Client: My target is a PadR family transcriptional regulator from Rhodospirillales, possibly a single domain of it, and my starting design is a 64-residue minibinder.

Target: MGFVDHQTLRSGTPLTASDYIWLAALGAAERGPITLDSIASAVESLAGCLWQPVFEVIADNVDEMAKGGFLDEQDGRIMLTPPGRFCLAQLLARPVHAPLSAFGQVGVRLKMAFLDLLPKPSRQRQIQALIVAYECEIASRSTRCGAWPLSGMLGRGWLDHQMDTLEDSLHLLRKSARMEET

Starting binder: MKRLSFEEKKKEVKRIARKAAKWVEKRMGVKIDFEEFWDEIIEPALDENPAEYELYLEMEEALA

This is the structural model for those sequences.
């Protein structure tokens, strides 16, 4: 019996690339009526250089959401439907596969952008799950860094920087978790 | 005429949400652990904002 991915948040199937587009579109639409250009801008802002789906792919997914009844598109204005709101909550409940990978970080950013839409107990649980994932990665890298004794100065500096970045992210997550407790 | 209690409204929300979950599973080709989704998301959200009951009534009409 293989191990279940420790990054699974108990809500079933991990988010896919199409799910990221759906999450971005539905989440943005929850904030108010939007446009296709606004959805594309939100994806660009959150994903940055990590992931840049082409505009046509975003447009095709928005059309699919509208045909499926999750969005209502009228004269270029896109609005969230009641089934779309339900779907958004379902997407936010699903885990991010490999949240420390470059692609997984896009999912983490998208979830953090809309995590306020979840009830407090669910928000707290998801933040705690990310804390565990970061703690595990830091511990794993500490072991690997200890097994890399022949690194030059530049390589060591690069590895130290990557570790510092992970620790900064963990600090932020822990701060967020403490704010939810008050 | 008797009004629904919050617990009666919650049962109605659960019925509608289960229907919506199956609807989403079919359209998205995904599997939803409904009892986990109810426990983690839907029930706590309803507890925080009981007015969401009205949103579920609206959703049931939209699923038709």

Where do they meet?

Consultant: The binder's three helices cover a mostly helical site. On the target, it runs from R10, W22 and F70 across P83, F86 and A93 to P119 and R125. Every structure and effect on binding here is computed, not measured.

Client: The first trial changes the binder by V30→I/L63→I. What would you expect?

Consultant: Probably stronger binding, so both swaps carry into the reference, the best design so far. In the binder's loop, V30 grazes target R94, whereas I30 grazes Q90. On helix 3, I63 rests against target P83 just as leucine does. These contacts don't explain the gain.

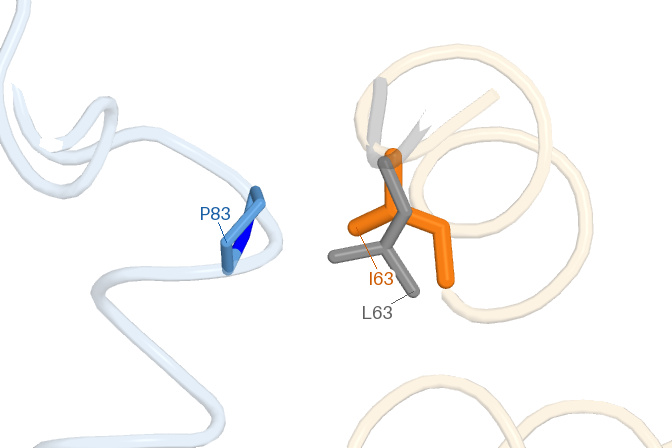
L63→I beside target P83, with the old side chain gray, the new one orange and target residues blue. Dashes in these pictures mark polar contacts in a single prediction; the text counts only contacts that most of the models share.

Client: Does A17→L/P44→Y outperform the reference?

Consultant: No, it is predicted to do far worse, with no reliable placement. Binder A17 skims target F86, and P44 on helix 2 lies against target P119 and P121. Either larger side chain might crowd the fit.

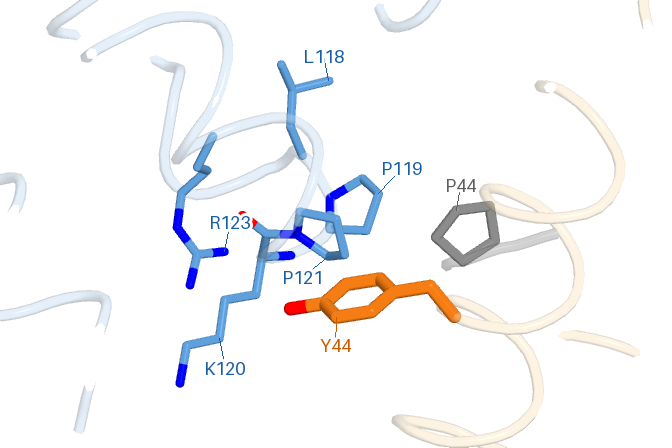
P44→Y, overlaid on the earlier design's pose, near target P119 and P121.

Client: Is F37→Y/I63→F an upgrade?

Consultant: No, a large predicted downgrade, and the pose becomes uncertain. Binder F37 nestles among target F86, A89, Q90 and A93, where an added hydroxyl might be buried without a partner. A ring at 63 could also be too bulky for target P83.

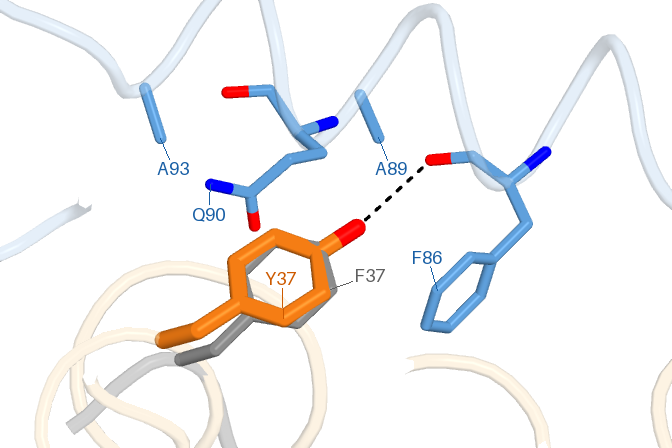
F37→Y among target F86, A89, Q90 and A93.

Client: What would you expect from A20→G/M28→F?

Consultant: Much weaker binding, likely, with no trustworthy pose. Glycine removes the methyl group touching target F86 and may loosen helix 1. Phenylalanine puts a rigid ring where flexible methionine reaches target W22 and C87.

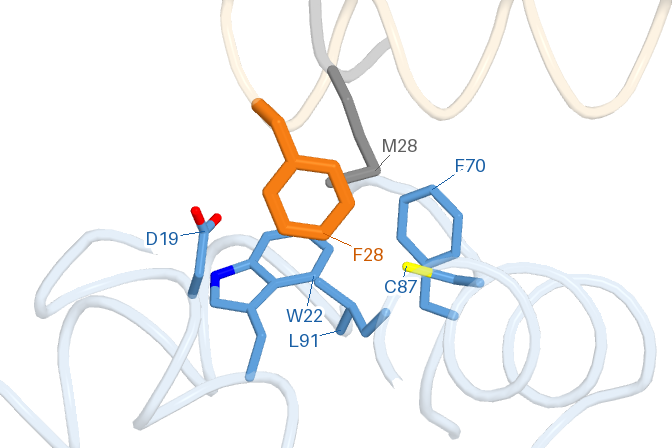
M28→F near target D19, W22 and C87.

Client: Does A20→W/M28→I beat the reference?

Consultant: No, it falls far short in the prediction and finds no convincing position. Tryptophan may not fit against target F86, while short, branched isoleucine may lack the reach to target W22.

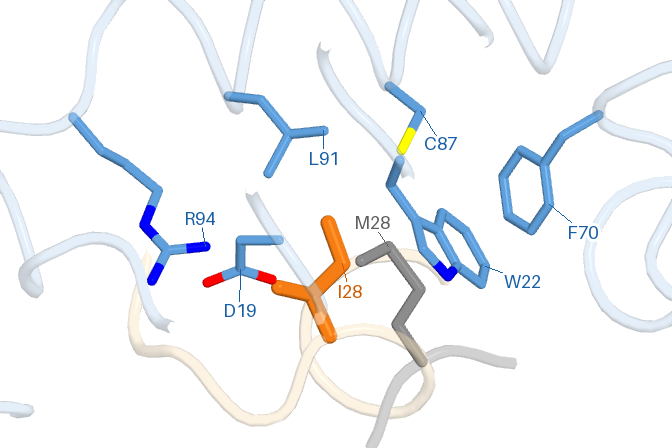
M28→I near target W22, F70 and C87.

Client: Is A21→L/E58→K a step up?

Consultant: No, a predicted step down. Binder residue 21 still contacts target F86, and 58 only brushes target P82 with either charge. The contacts leave the loss unexplained.

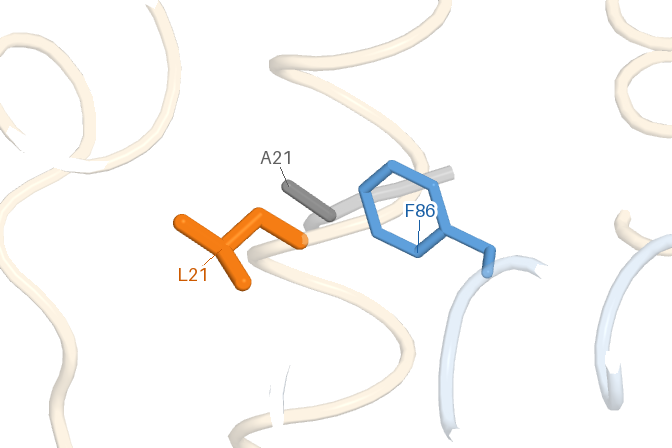
A21→L beside target F86.

Client: What should I expect of A20→K/A45→I?

Consultant: Far weaker predicted binding, without a dependable pose. The binder's alanines sit against target F86 and P119, respectively. Both spots may be tight, and lysine also brings charge to a nonpolar surface.

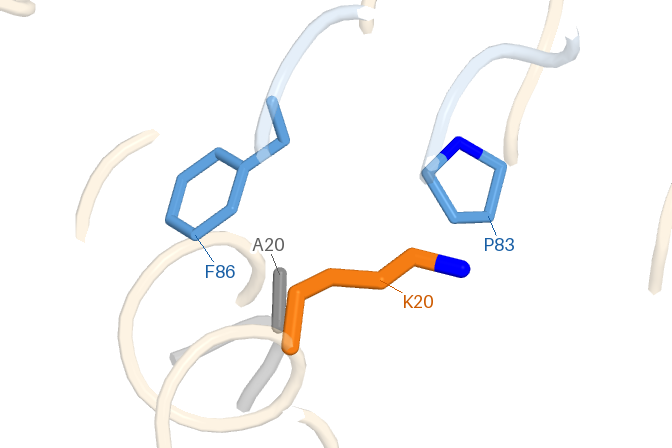
A20→K, superimposed on the earlier design's pose, near target P83 and F86.

Client: Does W23→F/M28→R do better than the reference?

Consultant: Yes, far better by prediction, and it becomes the new reference. Binder F23 keeps tryptophan's contacts with target F70 and P83. R28 gives up target C87 but stays against W22 and forms a salt bridge with D19, despite the target's positive R94 nearby. Binder R27 now meets target G68, and E36 gains hydrogen bonds to the backbone of target R10 and S11. The salt bridge is a plausible contributor, though neither swap is tried alone.

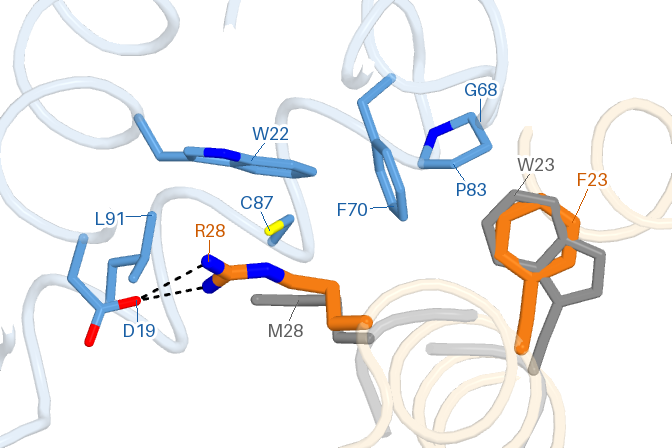
W23→F/M28→R with target D19, W22, F70 and P83.

Client: Is R27→F/E48→D an improvement?

Consultant: No, the prediction is a sideways move, so the reference stays. At binder position 27, a hydrogen bond to the backbone of target G68 gives way to broader packing that adds W22, E64 and K67. Shorter D48 loses its hydrogen bond to target K120's backbone and hardly reaches P119. Binder F23 also leaves target P83. Gains and losses may cancel.

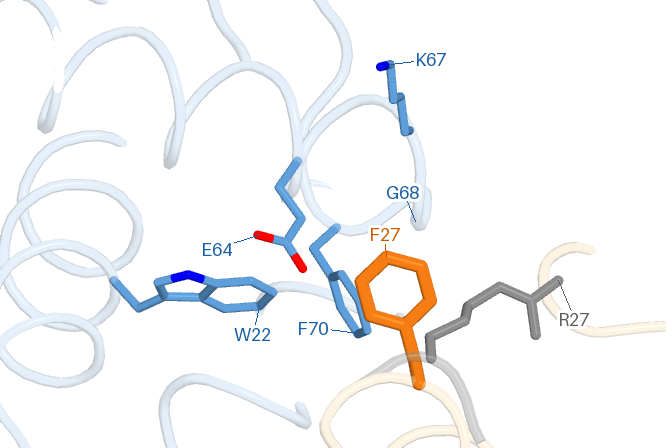
R27→F among target W22, E64, K67, G68 and F70.

Client: What would R27→L/Y56→F do?

Consultant: Expect weaker binding. Binder L27 still touches target G68 and F70, but has neither arginine's hydrogen bond nor phenylalanine's wider coverage, which may matter. F56 keeps tyrosine's contact with target F86, while binder F23 again loses target P83.

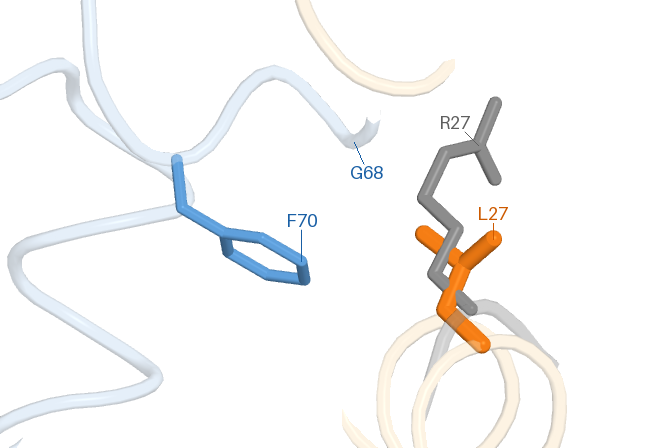
R27→L beside target G68 and F70.

Client: Does F37→K/Y56→W surpass the reference?

Consultant: No, it is predicted to trail badly, with its placement unresolved. Both original binder rings lean on target F86. Lysine puts charge into a largely nonpolar patch, and tryptophan may be too broad for position 56.

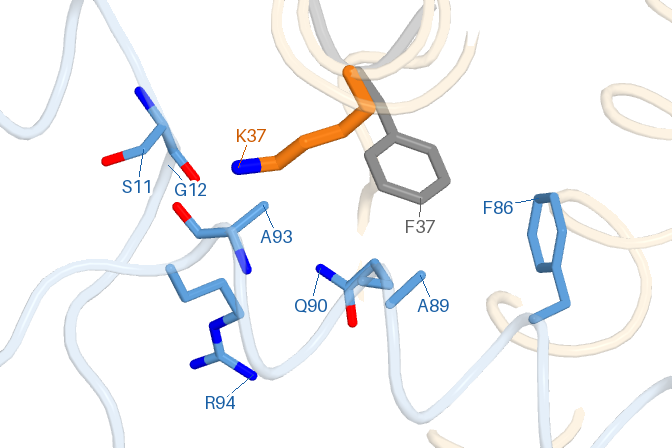
F37→K, laid over the earlier design's pose, near target F86, A89, Q90 and A93.

Client: Is V24→A/P44→K an upgrade?

Consultant: No, a computed downgrade. Binder V24 packs against target F70, F86 and C87, whereas alanine just grazes F70. K44 touches target P119 and P121 but brings its positive charge near R125. The pose shifts, and binder E36 loses contacts with target R10. Lost packing and repulsion could both contribute.

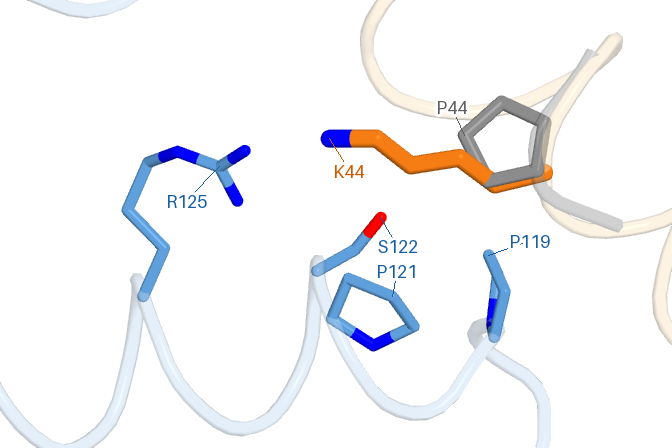
P44→K near target P119, P121, S122 and R125.

Client: What would you expect with R28→H/M59→W?

Consultant: Much weaker binding, probably. Binder H28 loses target D19 and W22, making a backbone hydrogen bond to R10 in a shifted pose. W59 keeps target P82 and P83 but lacks methionine's contact with F86. Binder Y56 gains a hydrogen bond to target R85, which apparently cannot offset the losses.

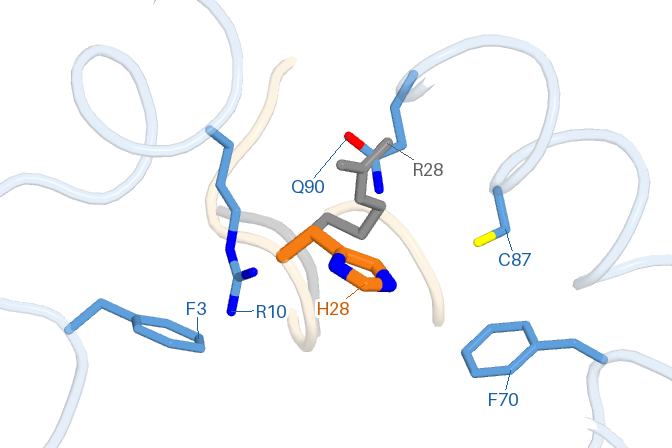
R28→H, with the old binder overlaid on the new pose, near target R10, F70 and C87.

Client: Does I41→L/E48→D outperform the reference?

Consultant: No, it underperforms heavily in the prediction. Binder L41 keeps target L118 but trades A93 for A89 and S122, and D48 has no lasting target contact. Binder E40 loses its salt bridge with target R125, and P44 leaves target P119. Since E48→D also appears in a roughly neutral trial, I suspect leucine's different branching, though R27→F may mask a cost there.

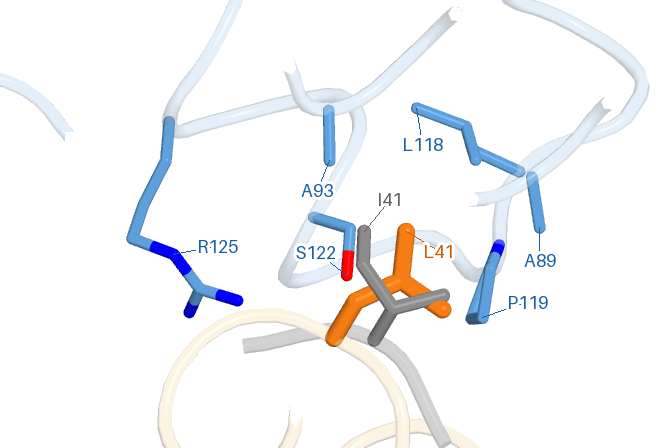
I41→L among target A89, A93, L118 and S122.

Client: Is A20→Y/R28→E a gain?

Consultant: No, a large predicted loss, with no credible pose. Glutamate replaces the binder's salt bridge to target D19 with a likely repulsion, and tyrosine may crowd target F86.

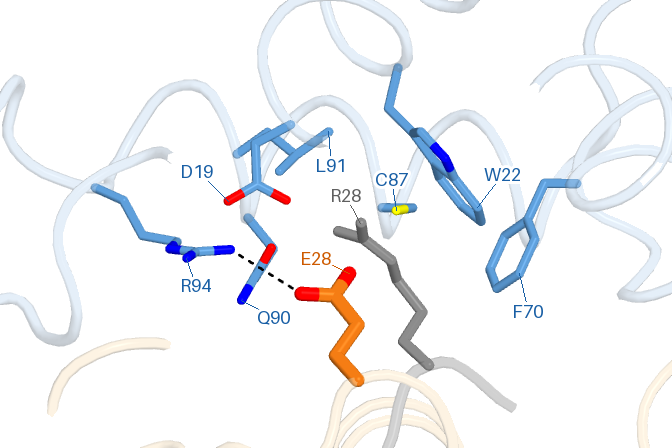
R28→E near target D19, W22 and R94.

Client: Which design comes out best overall?

Consultant: The one carrying W23→F/M28→R/V30→I/L63→I. It is predicted to bind far better than the start, with a confidently modelled interface.

Final binder: MKRLSFEEKKKEVKRIARKAAKFVEKRRGIKIDFEEFWDEIIEPALDENPAEYELYLEMEEAIA

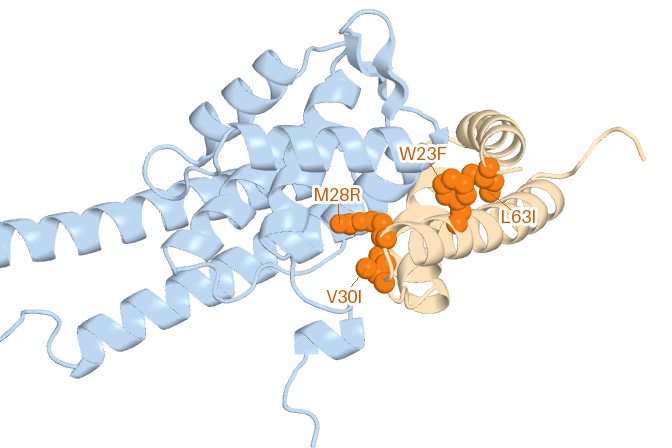
The final complex, with the target pale blue, the binder pale orange and side chains that differ from the start as orange spheres.

Client: So what does this target want from a binder?

Consultant: The predictions favor close, nonpolar packing around target F86, supplied by the binder's small A20 and A21, aliphatic V24, I42 and M59, and aromatic F37 and Y56. Binder F23 and I63 cover target P83, while I41, P44 and A45 suit the stretch at target L118 and P119.

Around that core, they favor long polar side chains. Binder R28 pairs with target D19, and E40 with target R125. Binder R27, E36 and E48 reach the target's backbone, although an aromatic ring at 27 appears tolerable.

They disfavor replacing the binder's alanine at 20 or arginine at 28, adding polarity at 37, shrinking 24, rebranching 41, and putting bulk or positive charge at 44. Because every trial pairs two swaps, each of these preferences remains an inference.